# Side-chain changes in a minibinder against Thiamine S protein

The target is Thiamine S protein, from a mine drainage metagenome.

Target sequence: MVEVHLDSWLREFGPPARETVGADSVDRLIDALEARYPRFRFKVRDETGRLRRYVRVFVDGEDVSRTSGLSTSLAGAHTIHILHSIAGG

Starting binder sequence: PLSEFDRELFLSVFKARTRHFKIKDPAKYLPLAGKLFEDELAQGKTLAEAAFALEEELKEIAKEQRAQ

Folding the sequences together gives this model.
């Protein structure tokens, strides 16, 4: 189980500020959130299943853009942060 | 000093949140927000933790502006 921290923008789509989720990868974690909160669908991944460029995901403080993206393993992970950040600003 | 990657994240969050929370005169708060972000990192906080702390501070600023 990991603790998922969501920013104020993402929380408008149903999930609380902190949510406990069981998942073995970032992709599966987002699947679980979308299943629990239908309004969350397509807020983090686009319609093709790719991480939106203005969304940052951190696994124990490490930005997944520096690891394996959505395939990044959550084995041994404790805390996930997801935040909406306007790229190109 | 902040790396280019850290600075880009800081600026993106600052711009997004000052717009979202409708903070008046957001440029006024840039030095304070930058110092908060840097202080979080200097205390050993992760980049993500510093970004969330920044969000909370900006939310409080917006709340105070609306109370005036």

Every structure and every shift in binding described here is a prediction rather than a measurement.

## 1. F5->Y

The change F5->Y, in the binder's first helix, is predicted to improve binding. Phenylalanine rests against target D63 and R66, whereas tyrosine hydrogen-bonds to target R56 and D63. A side chain with a polar tip probably suits this charged patch better than a bare ring. Y5 is carried forward.

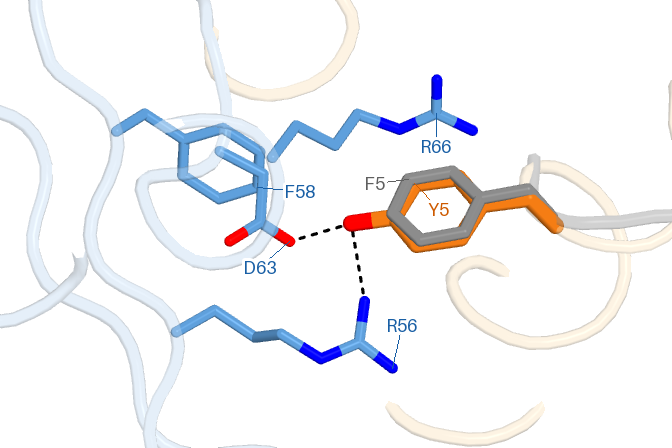
F5->Y beside target R56, F58, D63 and R66, with the old side chain gray, the new one orange and target residues blue. Throughout, dashed lines are the polar contacts of just the one model drawn; the text follows the consensus of the predictions, so the two can differ.

## 2. E55->R

Predicted affinity is far lower with E55->R, in the third helix. The glutamate lies against target D7 and S8, hydrogen-bonds to the side chain and backbone of S8, and forms a salt bridge with target R11. With arginine, the model cannot place the binder reliably, perhaps because those bonds are disrupted and a positive charge faces R11. E55 stays.

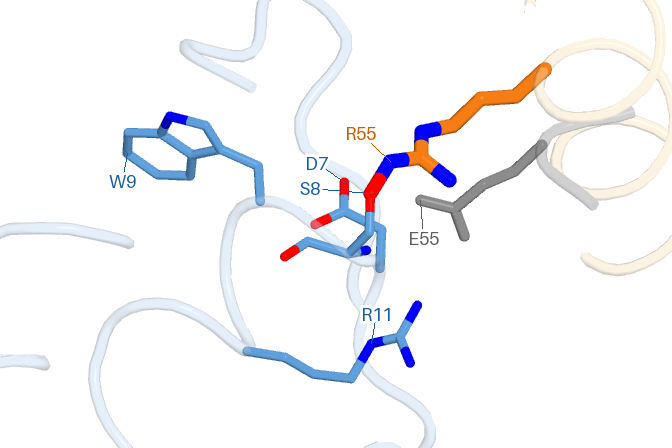
E55->R with target D7, S8, W9 and R11.

## 3. F21->R

F21->R, in the first helix, is predicted to impair binding and is dropped. Packing against target S8 gives way to a hydrogen bond with it. Although binder Y5 gains contact with target R66, binder H20 loses its hydrogen bond to target E12, and binder E55 its salt bridge to target R11. The gains apparently do not repay these losses.

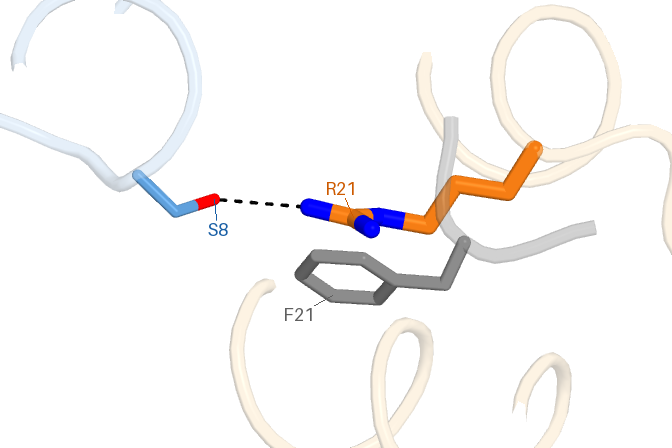
F21->R next to target S8.

## 4. E55->P

With E55->P, the design is much less likely to bind, by the model, and no dependable complex emerges. Proline cannot reproduce the glutamate's bonds to target S8 and R11, and it may also distort the third helix. The glutamate is retained.

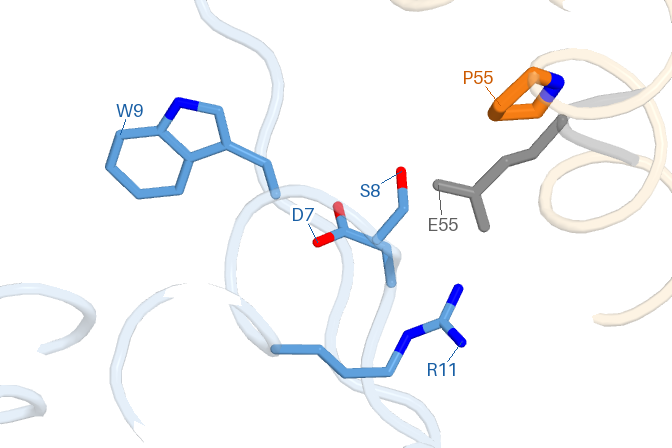
E55->P near target D7, S8, W9 and R11.

## 5. E49->L

The third-helix change E49->L is predicted to diminish binding and is set aside. Both side chains only graze target H81, so the local contacts explain little. The cost may be indirect, since binder F21 loses its packing against target S8 and binder E55 its salt bridge to target R11.

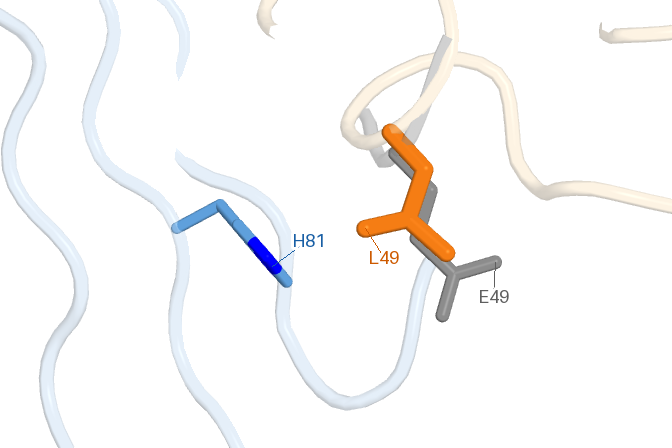
E49->L beside target H81.

## 6. F52->V

Predicted affinity is much lower after F52->V. From the third helix, the phenylalanine spans target H5, L6, D7, H81 and L83, while the valine variant has no trustworthy placement. A short, branched side chain probably cannot cover this broad surface. F52 remains.

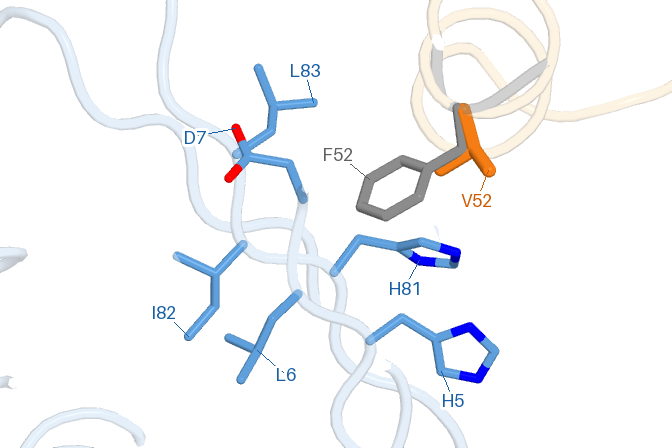
F52->V laid onto the earlier design's pose, with target H5, L6, D7, H81, I82 and L83.

## 7. E55->M

E55->M is predicted to impair binding severely, leaving the bound arrangement uncertain, and is discarded. Methionine is neutral and comfortable in helices, so charge reversal and helix distortion cannot explain every loss here. All three replacements lack the carboxylate that engages target S8 and R11, which is the likeliest common cause.

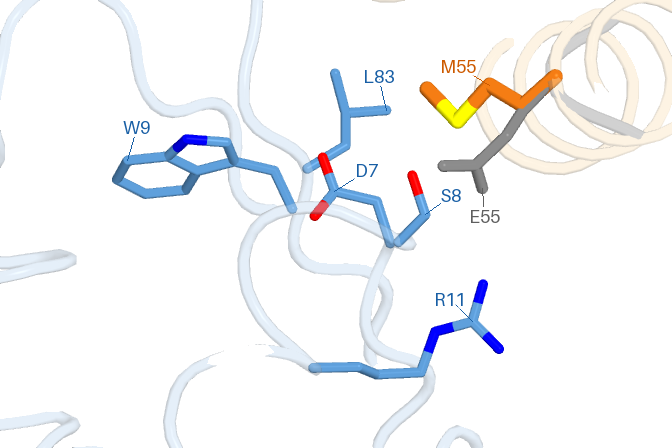
E55->M superimposed on the earlier design's pose, with target D7, S8, W9, R11 and L83.

## 8. A48->N

By the model, A48->N makes the design far less likely to bind. The alanine, near the start of the third helix, nestles against target F58 and H81. Asparagine yields no convincing complex, possibly because its larger, polar amide fits poorly against those rings. The change is not kept.

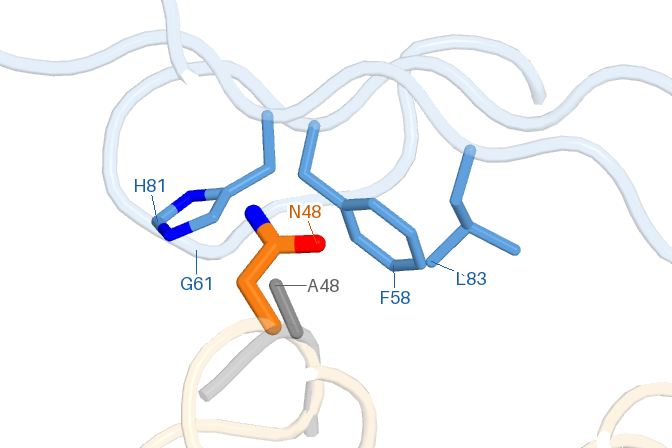
A48->N laid onto the earlier design's pose, with target F58, G61, H81 and L83.

## 9. F52->L

F52->L is predicted to diminish binding sharply. Leucine is hydrophobic and larger than valine, yet the binder again finds no reliable position. The surface running from target H5 to L83 across the neighboring strands seems to need the breadth of a flat aromatic ring, and phenylalanine stays.

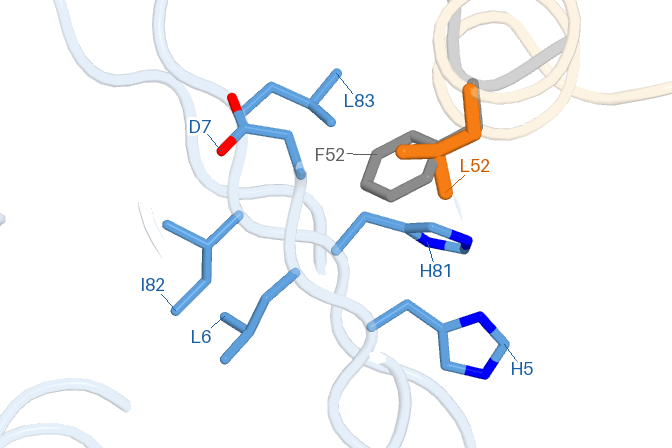
F52->L among target H5, L6, D7, H81, I82 and L83.

## 10. S12->Y

With S12->Y, in the first helix, predicted affinity is far lower than for the best design so far. Serine hydrogen-bonds to the backbone of target I86, whereas the tyrosine variant cannot be placed with confidence. A bulky ring may not fit so near the target's main chain. S12 is retained.

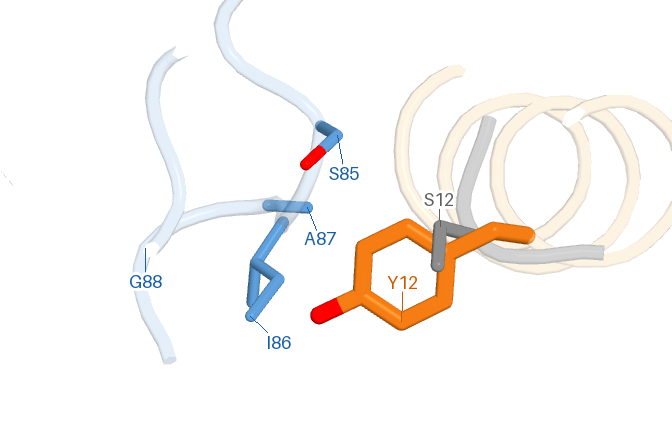
S12->Y alongside target S85, I86, A87 and G88.

## 11. A48->P

A48->P is predicted to boost binding greatly. Proline keeps alanine's contacts with target F58 and H81 and also reaches target G61, while binder Y5 gains packing against target D63 and R66. The compact nonpolar ring plausibly fills the site more fully, and proline is generally well tolerated in a helix's first turn. P48 joins Y5 in the best design so far.

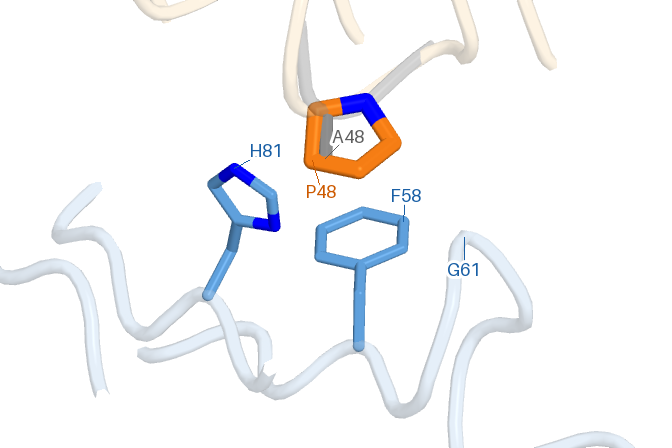
A48->P with target F58, G61 and H81.

## 12. V13->L

The model rates the design less likely to bind after V13->L, in the first helix. Valine brushes target L83 and S85, while leucine makes no lasting target contact, although binder S12 gains a hydrogen bond to target S85. These contacts do not clearly explain the decline. V13 stays.

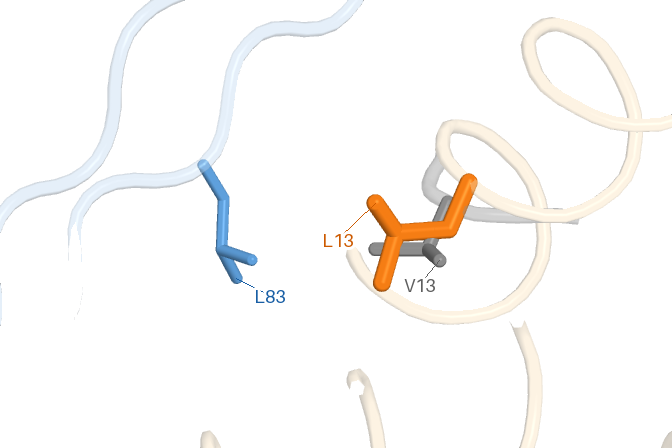
V13->L near target L83.

## 13. H20->Y

Predicted affinity is higher with H20->Y, in the first helix. Histidine lies against target W9 and hydrogen-bonds to target E12. Tyrosine preserves both interactions, adds packing against target S8 and E12, and hydrogen-bonds to the S8 backbone. Binder R17 also gains packing against target H84. The longer aromatic side chain appears to engage this target helix more completely, and Y20 is carried forward.

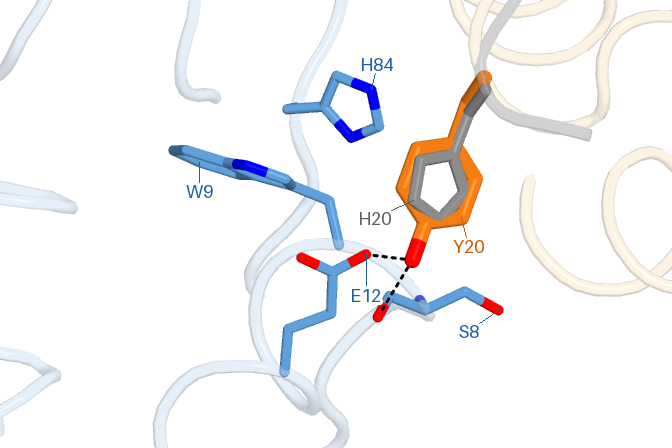
H20->Y with target S8, W9, E12 and H84.

## 14. K35->R

K35->R leaves predicted binding essentially unchanged. Neither side chain makes sustained contact with the target from this second-helix position, which probably explains why swapping one positive residue for another matters little. The best design so far keeps K35.

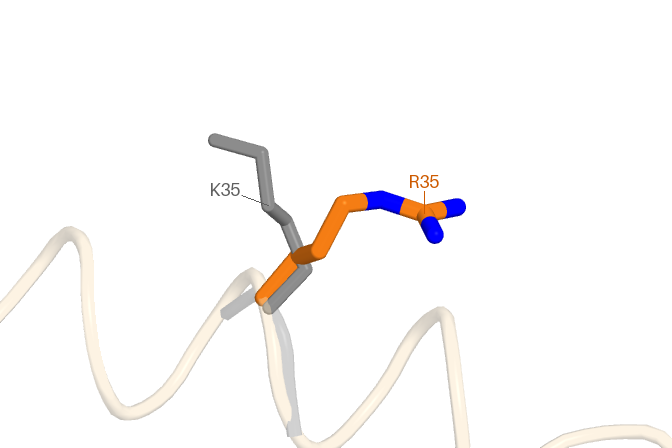
K35->R, with no target residue close enough to be drawn.

## 15. Y5->R

After Y5->R, the design is about as likely to bind as before, by the model. Tyrosine's hydrogen bond to target D63 disappears, and arginine sits near the like-charged target R66. The contacts do not explain why this costs so little, though the result suggests that the hydrogen bond is dispensable. Y5 is kept.

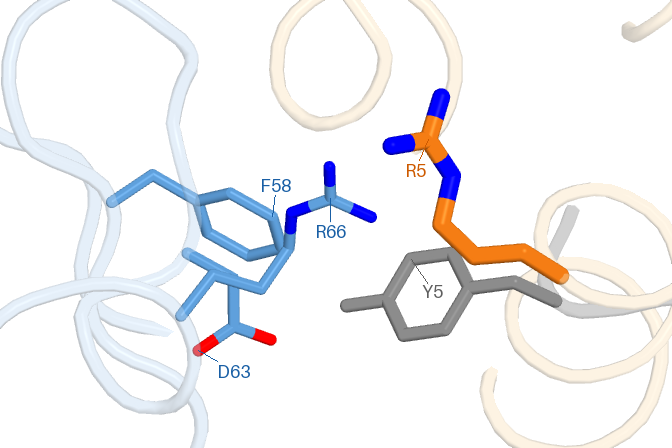
Y5->R beside target F58, D63 and R66.

## 16. S12->E

S12->E is predicted to impair binding and is not adopted. By this round, serine only skims target S85 and I86. Glutamate forms a salt bridge with target R56 and a hydrogen bond to S85, but binder R17 loses its packing against target H84. As with tyrosine, a larger residue may be hard to accommodate here, even when it makes attractive contacts.

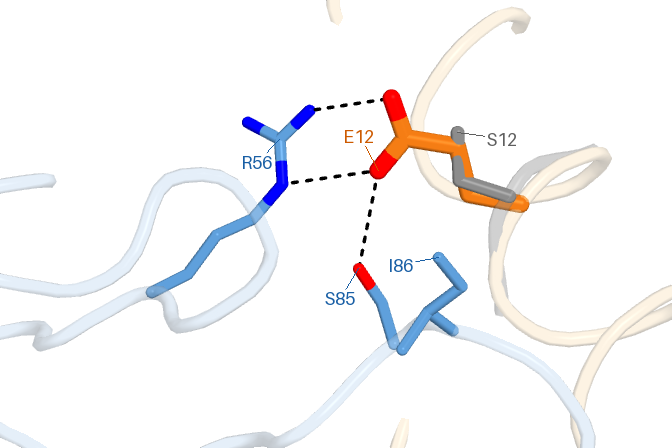
S12->E with target R56, S85 and I86.

## 17. P48->L

Predicted affinity is much lower with P48->L. Proline sits against target F58, G61 and H81, while leucine leaves the model without a credible complex. Since polar asparagine and nonpolar leucine both fare badly, size is probably the main constraint. P48 remains.

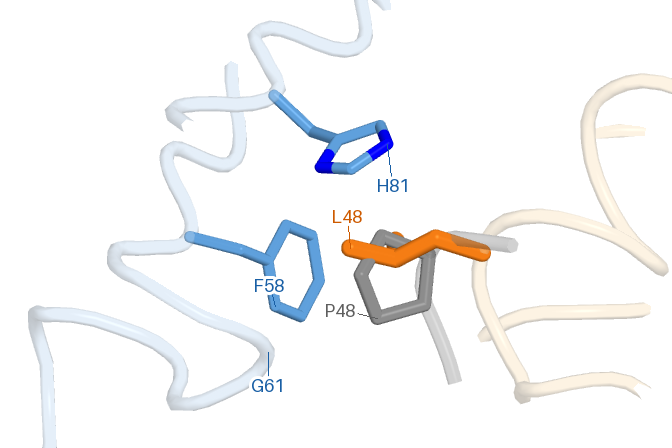
P48->L near target F58, G61 and H81.

## The resulting design

The best design overall carries F5->Y, H20->Y and A48->P. Its interface is modelled with confidence, and its predicted affinity is far higher than that of the starting binder.

Final binder sequence: PLSEYDRELFLSVFKARTRYFKIKDPAKYLPLAGKLFEDELAQGKTLPEAAFALEEELKEIAKEQRAQ

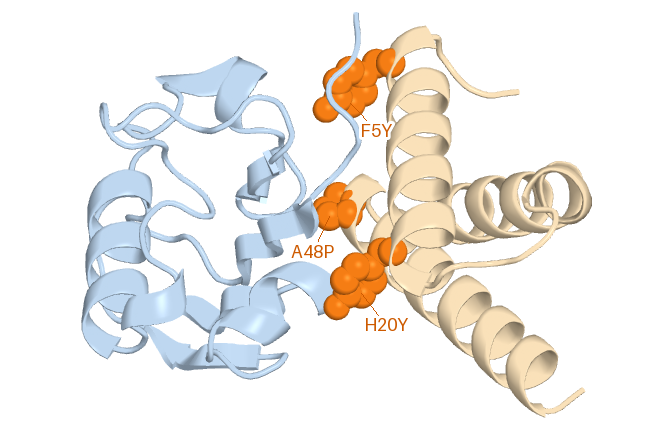
The whole final complex, with the target pale blue, the binder pale orange and the side chains that differ from the start as orange spheres.

## What the predictions favor

The binder's first and third helices carry the interface. On the third, the predictions favor a compact nonpolar residue at position 48, with proline the best of those tried against target F58, G61 and H81. They also favor phenylalanine at 52, spread across the target's strands, and glutamate at 55, bonded to target S8 and R11.

On the first helix, they favor tyrosine at 20, combining packing and hydrogen bonds around target S8, W9 and E12, with phenylalanine beside it at 21. Position 12 does best with the small serine. Position 5 seems to prefer a polar tip, with tyrosine ahead of phenylalanine and arginine about level with tyrosine. The final model also has salt bridges from binder E8 to target R56 and from binder R17 to target D7, although no round tests them.

The predictions weigh most heavily against bulk at binder positions 12 and 48, an aliphatic residue at 52, and loss of the carboxylate at 55. They also disfavor arginine at 21 and leucine at the marginal positions 13 and 49. A new polar contact is not enough in itself, particularly when interactions elsewhere on the interface are lost with it.